# An Antibody Interface with a DUF4174 Protein

The target is a DUF4174 domain-containing protein from Sphingobacteriaceae. Its site consists of lysine-rich loops and neighbouring helical residues, and the binder is an antibody Fv.

Target sequence: MNKLTLSILILIFSTLQSSAQQNNKREIWLFTPDADNASFITQKSALTDAAGLNERDLIVHEVVGVKANQTKFKKYKAAAKTFTFILIGKDGGEKLRSNQPISKEKLYRTVDDMPMRKSEMKRQKP

Starting design: VH: EVQLQESGPGLAKPSQTLSLTCSVTGSSITRGFWNWIRKFPGNKLEYMGYIFSNGDTEYNPSLKSQISITRDTSKNHYYLQLNSVTTEDTATYYCARTNKNGGLMDVWGTGTTVTVSS VL: DIVLTQSPASLPVSLGQRATISCRASKSDGDDFTSPVHWYQQKPGQPPKPLIYLASKLASGVPARFSGSGSGTDFTLNIHPVEEEDAATYYCQHDFGDDDTFGGGTKLEIK

Predicted structure:
């Protein structure tokens, strides 16, 4: 194996590793027409357990206002005039969608039932 | 009690601009979504667009080149303007409020009929 | 673009029976429709009146004989038992991104 062939293999491997690391967080996307929407307010109160969110690698995105965020509303297929909750797994797949608030208990159960999360919990150590 | 009432010309000629007013009482138009909808002969409904509490507007793409929705917050009125009308714009026009919590158009005006003919 | 197809277009029903009205969503790219569906009732000479929102929630003042169900692309409005005052045209409606559309309507008639 010459030096050129080894260098090409290293570049290809590094590119594949970078792509595999894109999804290191589970994402919660909250969509609302305005900040005083009742379901949005209720949902935010259910997401105050910073330790529980962090343990599950959950991050929260708040998208407030339809016209300023048209591209995101279209991309995530969020209804313009109502609240939308979306959970996206580490594989980039949509796992949960609701136009009503999701309780902390339902959120954590949904995440904790995922195969990748179960593996993480088995490896999780002090 | 929230009430909406449309007003307009009743008759228009092709190529004219149609102008309608929605008069709102019992709630401020600086809160929620304020919509225009029309019903054609044959009972088909078409959503036309809205003006939001902050003044932002969104329009049905099929109407985007013709439509304008504006407001006067001091009068608590909002308006529909439809340019270059044809006989196919003959309809009953409704204004309606969207409930901020569920996307439902929960309060409607009584409707105003506009006939477009030469 | 999203199209809402209602069926049937005309629904004759006897007093006391069940009326079932269907609303099916389709998108031009063939993907599943995820936006909520709302239902409205309209009688001649009156504006539309809200019945059901977010597929299944009753609007204020709507009697319990009205119910909504469904998810994905298929939604149903049920009226049971049908009463005389239920003779009307029924419309489904959705809010998808910045798109709104109505179904074609279903005229419920009392036999």
């Amino acid at each position: 194996m010459n030096k050129l062939t080894l260098s090409i293999l290293i570049l290809i491997f590094s590119t594949l590793q970078s792509s595999a690391q894109q999804n290191n967080k589970r994402e919660i996307w909250l969509f609302t027409p305005d900040a005083d929407n009742a379901s949005f307010i209720t949902q935010k109160s259910a997401l105050t357990d910073a330790a529980g969110l962090n343990e599950r690698d959950l991050i929260v995105h708040e998208v407030v206002g339809v016209k300023a965020n048209q591209t995101k509303f279209k991309k995530y297929k969020a209804a313009a005039k109502t609240f939308t909750f979306i959970l996206i797994g580490k594989d980039g797949g949509e796992k949960l969608r609701s136009n009503q608030p999701i309780s902390k208990e339902k959120l954590y159960r949904t995440v904790d039932d995922m195969p990748m999360r179960k593996s993480e919990m088995k490896r999780q150590k002090p | 009690e929230v009430q909406l009432q449309e007003s307009g010309p009743g008759l228009a000629k092709p190529s004219q601009t149609l102008s309608l007013t929605c008069s709102v009482t019992g709630s401020s138009i600086t809160r929620g979504f304020w919509n225009w909808i029309r019903k054609f002969p044959g009972n088909k409904l078409e959503y036309m667009g809205y003006i939001f509490s902050n003044g932002d507007t969104e329009y049905n793409p099929s109407l985007k080149s013709q439509i304008s929705i504006t407001r006067d917050t001091s009068k608590n009125h909002y308006y529909l303007q439809l340019n270059s009308v044809t006989t196919e714009d003959t309809a009953t026009y409704y204004c309606a409020r969207t409930n901020k919590n569920g996307g439902l158009m929960d309060v409607w005006g009584t409707g105003t009929t506009v006939t477009v003919s030469s | 673009d999203i199209v809402l197809t209602q069926s049937p277009a005309s629904l004759p029903v006897s007093l006391g029976q069940r009326a079932t009205i269907s609303c099916r969503a389709s998108k031009s790219d063939g993907d599943d429709f995820t936006s909520p569906v709302h239902w409205y009732q309209q009688k001649p000479g009156q504006p539309p009146k809200p019945l059901i929102y977010l597929a299944s929630k009753l609007a204020s003042g709507v009697p319990a004989r009205f119910s909504g169900s469904g998810s994905g692309t298929d939604f149903t409005l049920n009226i049971h038992p049908v009463e005389e005052e239920d003779a009307a045209t029924y419309y489904c409606q959705h809010d998808f991104g910045d798109d709104d559309t109505f179904g074609g309507g279903t005229k419920l008639e009392i036999k």

All structures and binding effects described here are computed predictions, not laboratory measurements. Binder residues are marked VH (heavy) or VL (light), and unmarked residues belong to the target. Numbering runs sequentially along each chain. Each variant is built on, and compared with, the incumbent, the best design so far.

## Around target Lys81 and Lys67

The first variant, VH Phe33Leu, replaces a ring that rests against Pro33 and Lys81. With leucine in place, predicted binding falls sharply. No reliable bound arrangement emerges, which suggests that the smaller, branched side chain cannot stand in for the flat ring.

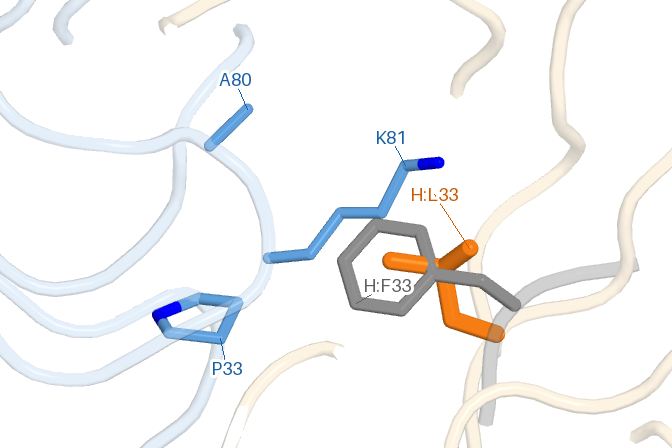
VH Phe33Leu beside Pro33, Ala80 and Lys81, with the old side chain gray, the new one orange and target residues blue. Each close-up shows one of several predicted models, with close polar atoms joined by dashes; some don't hold up in repeat predictions, and the text doesn't count them.

VH Phe33Lys + VL Asp95Trp replaces the same ring and an aspartate that contacts Ala80 and hydrogen-bonds to the Lys81 backbone. After these replacements, the binder is expected to show a large loss in affinity. Its placement is uncertain. Positive charge near Lys81 or the bulk of tryptophan could be responsible.

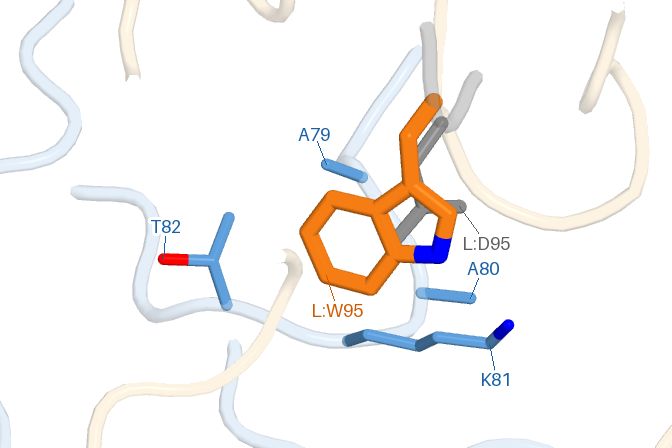
VL Asp95Trp, overlaid on the earlier pose, near Ala79, Ala80, Lys81 and Thr82.

VH Tyr50Met + VL Asp98Thr changes another ring lying against Lys81, along with an aspartate salt-bridged to Lys74. Modelled binding is much weaker than for the incumbent. Without a dependable complex, loss of aromatic packing is a plausible cause, but the replacements cannot be judged separately.

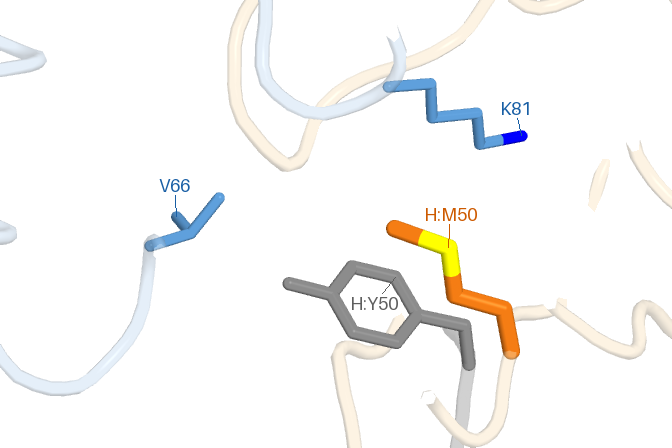
VH Tyr50Met with Val66 and Lys81.

VH Asp56Arg reverses the charge of a residue touching Lys67. Swapping in arginine is predicted to leave a far weaker binder. No clear binding geometry results, possibly because arginine and lysine repel. The starting design remains the incumbent.

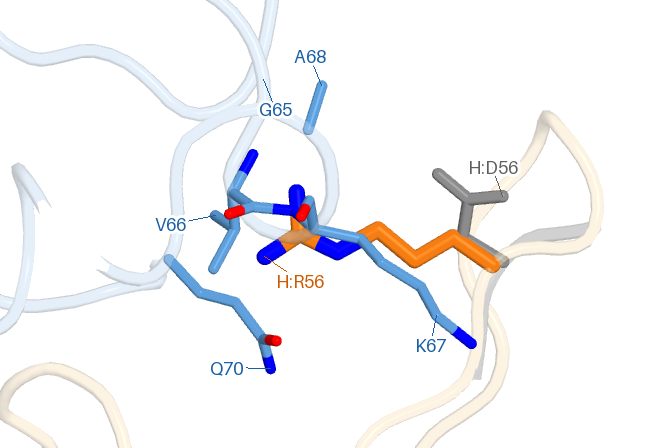
VH Asp56Arg, overlaid on the earlier pose, near Val66, Lys67 and Gln70.

## The CDR3 loops

VH Gly102Tyr + VL Phe96Gln replaces a glycine that grazes Lys81 and Thr82 and a phenylalanine lying against Lys77. With the pair in place, predicted binding rises, and this variant becomes the incumbent. The tyrosine remains peripheral, the glutamine keeps the Lys77 contact, and VH Gly103 gains a backbone hydrogen bond with Lys81. A polar amide may suit the lysine's surroundings, but the contacts do not reveal which replacement helps.

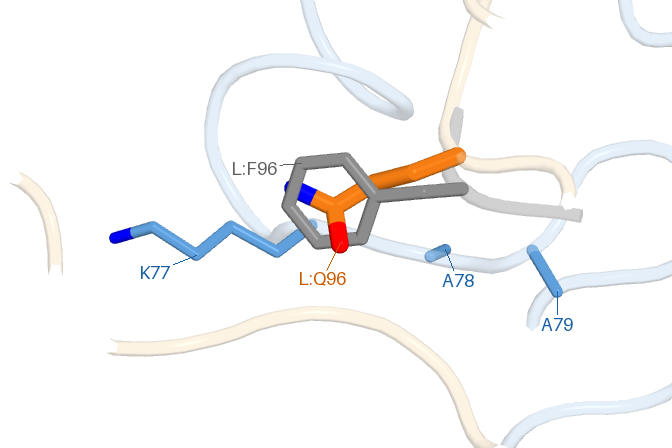
VL Phe96Gln with Lys77, Ala78 and Ala79.

VL Asp98Leu removes the carboxylate paired with Lys74. After this replacement, the binder shows a large computed gain in affinity, and the leucine is carried forward. It nestles against the helical residues Gln70, Phe73 and Lys74. Elsewhere, VH Glu58 meets Val66, VH Lys100 gains a backbone hydrogen bond to Thr82, and VL Asp29 pairs with Lys77. Covering the Phe73 ring and the hydrocarbon stem of Lys74 is probably worth more than a salt bridge competing with water.

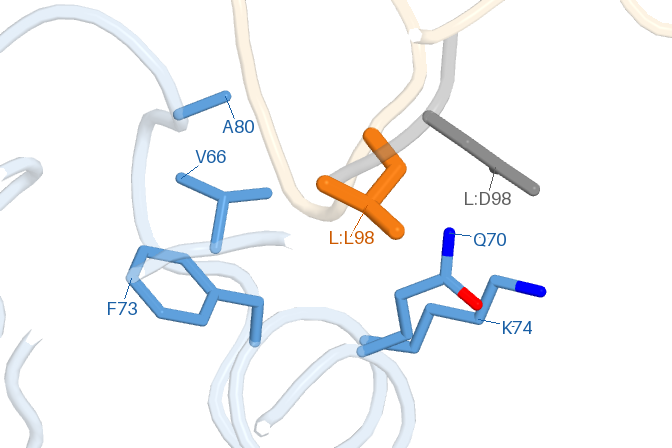
VL Asp98Leu with Gln70, Phe73 and Lys74.

## Target Lys67 and the adjoining helix

VH Asp56Ser puts a small, neutral residue in place of the aspartate against Lys67. Predicted binding is weaker than for the incumbent. Serine preserves the contact, although the VL Asp29 salt bridge to Lys77 disappears. Together with the arginine result, this suggests that negative charge is useful here even without a direct salt bridge.

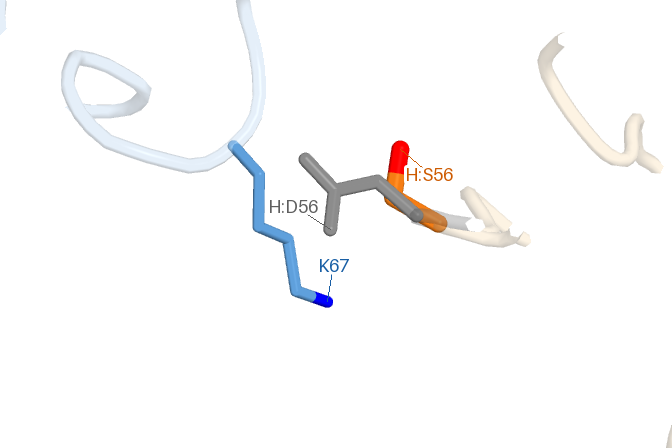
VH Asp56Ser beside Lys67.

VL Leu98Gln changes the side chain covering Gln70, Phe73 and Lys74. Swapping in glutamine is expected to leave a much weaker binder. It merely brushes Gln70, and the contacts of VH Glu58 with Val66 and VH Lys100 with Thr82 are lost. Because glutamine is also neutral, leucine's advantage likely comes from hydrophobic packing and not simply from removing a charge.

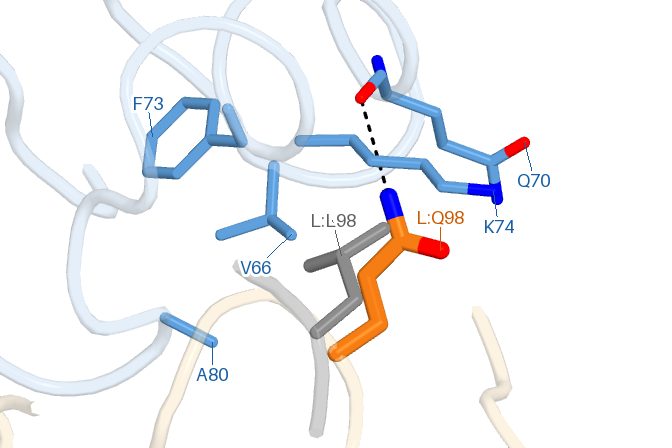
VL Leu98Gln with Gln70, Phe73 and Lys74.

## The target loop at Ala80 and its flanks

VH Phe33Tyr adds a hydroxyl to the ring touching Pro33 and Lys81. With tyrosine in place, modelled binding falls steeply. The ring keeps its partners and the residue gains a hydrogen bond to the Ala80 backbone, but VH Glu58 leaves Val66 and VL Asp29 loses its pairing with Lys77. Accommodating the hydroxyl may cost more than the new bond repays.

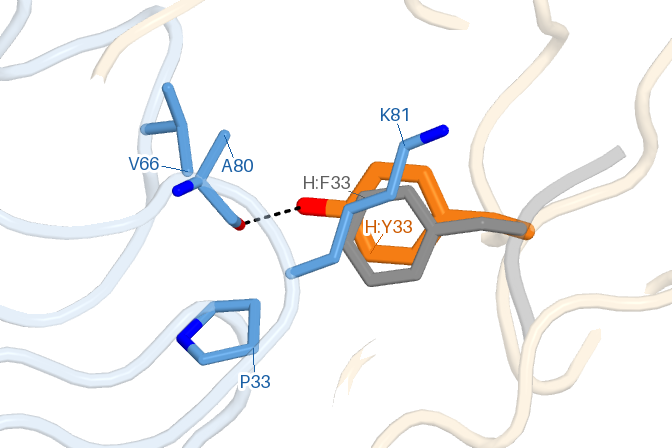
VH Phe33Tyr with Pro33, Ala80 and Lys81.

VH Phe33Ala + VL Asp95Asn removes that ring and neutralizes an aspartate that now lies along Ala79 to Lys81, hydrogen-bonding to the backbone of Ala80 and Lys81. After these replacements, the binder shows a large predicted loss in affinity. Alanine no longer reaches Pro33, and asparagine gives up the backbone bonds. Either defect could outweigh the new contacts that form elsewhere, including those to Gln100.

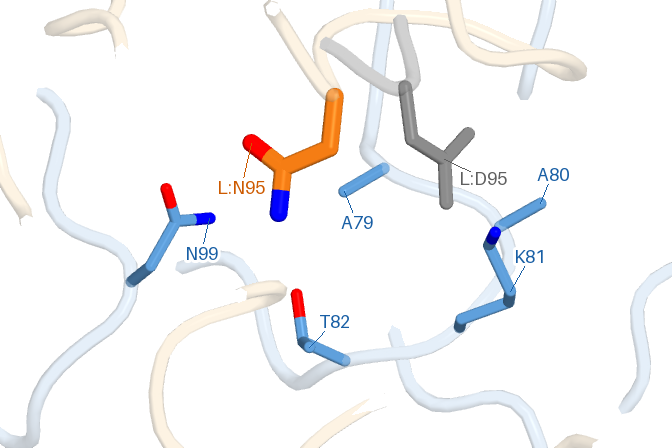
VL Asp95Asn with Ala79, Ala80, Lys81 and Thr82.

VH Thr57Asp + VL Gly97Phe changes residues that make backbone hydrogen bonds with Lys67 and Ala78, respectively. Computed binding is weaker than for the incumbent. Those bonds survive, the aspartate pairs with Lys67, and the phenylalanine meets Phe73 and Lys74. However, the contacts with Val66, Thr82 and Lys77 that arrived with VL Leu98 are lost, so the local gains may come at the expense of overall fit.

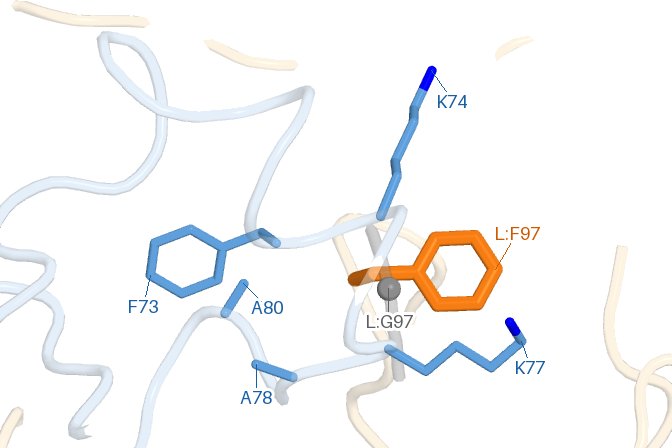
VL Gly97Phe with Phe73, Lys74 and Ala78.

## CDR3 contacts from the helix to Thr82

VH Tyr102Gly + VL Leu98Asp restores starting residues where tyrosine skims Thr82 and leucine covers the helix. Swapping them back is predicted to leave a far weaker binder. Glycine stays marginal, and aspartate finds no lasting partner. Given the single replacements at VL position 98, losing leucine is the likelier cause, and the tyrosine's contribution remains unresolved.

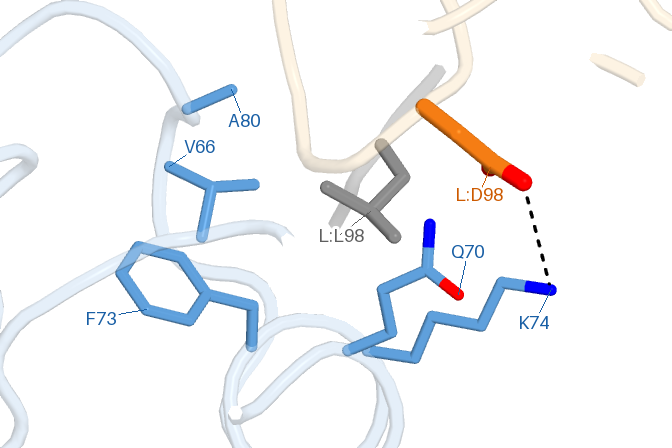
VL Leu98Asp with Gln70, Phe73 and Lys74.

VH Thr57Tyr + VH Gly103Ser replaces the threonine bonded to Lys67 and a glycine lightly touching Lys81 and Thr82. With both in place, predicted binding falls markedly. Serine settles against Thr82, but tyrosine loses the backbone bond to Lys67, and VL Asp31 loses its salt bridge to Lys77. Added bulk at either position may displace the loops.

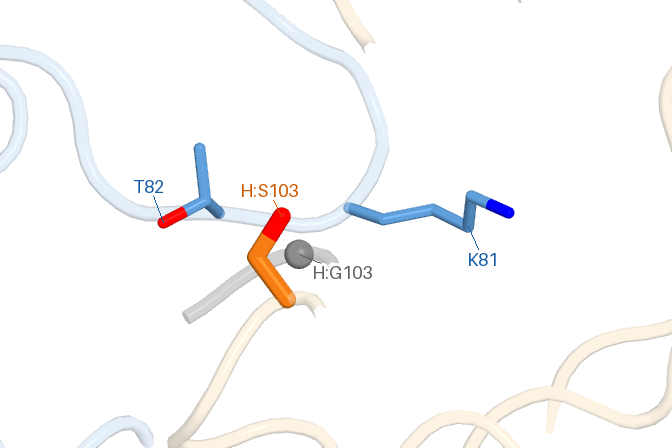
VH Gly103Ser with Lys81 and Thr82.

VL Asp95Arg + VL Asp100Tyr replaces the aspartates that engage the backbone and the charged tip of Lys81, respectively. After these replacements, the binder is expected to show a large loss in affinity. No trustworthy complex emerges. Trading compact acids for bulky residues, one of them positive, probably spoils both shape and charge around this lysine.

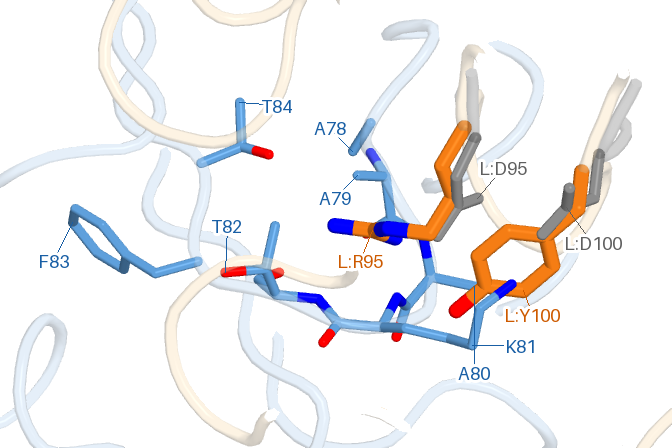
VL Asp95Arg + VL Asp100Tyr, overlaid on the earlier pose, beside target residues Ala78 to Thr84.

## The interface as a whole

The best design carries VH Gly102Tyr + VL Phe96Gln + VL Asp98Leu. Its interface is modelled with confidence, and its predicted binding is far stronger than that of the starting design.

Final design: VH: EVQLQESGPGLAKPSQTLSLTCSVTGSSITRGFWNWIRKFPGNKLEYMGYIFSNGDTEYNPSLKSQISITRDTSKNHYYLQLNSVTTEDTATYYCARTNKNYGLMDVWGTGTTVTVSS VL: DIVLTQSPASLPVSLGQRATISCRASKSDGDDFTSPVHWYQQKPGQPPKPLIYLASKLASGVPARFSGSGSGTDFTLNIHPVEEEDAATYYCQHDQGLDDTFGGGTKLEIK

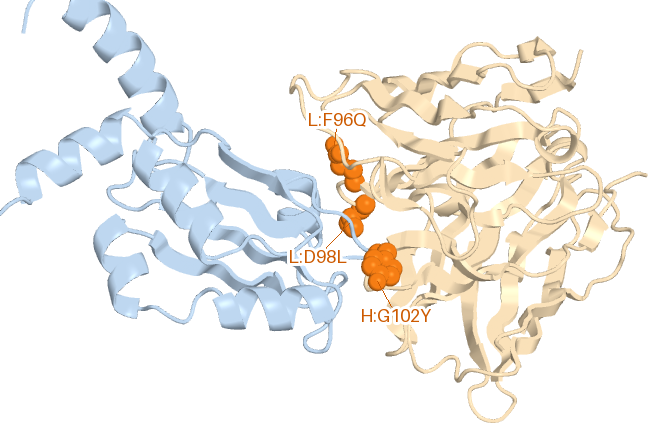
The final complex, with the target pale blue, the binder pale orange and side chains that differ from the start as orange spheres.

The predictions favor a binder that surrounds Lys81 with rings and acids: VH Phe33, VH Tyr50, VL Asp95 and VL Asp100. Only VH Phe33 is tested alone, and there phenylalanine is preferred to both leucine and tyrosine. The helical patch of Gln70, Phe73 and Lys74 calls for a hydrophobic side chain, supplied by VL Leu98. Lys67 is best served by an acid at VH position 56, while VL Asp29 and VL Asp31 pair with Lys77. VH Tyr102 and VL Gln96 are supported only as a pair.

The predictions discourage polar residues at VL position 98, positive charge beside Lys67 and probably Lys81, and new local contacts that come with the loss of established ones elsewhere.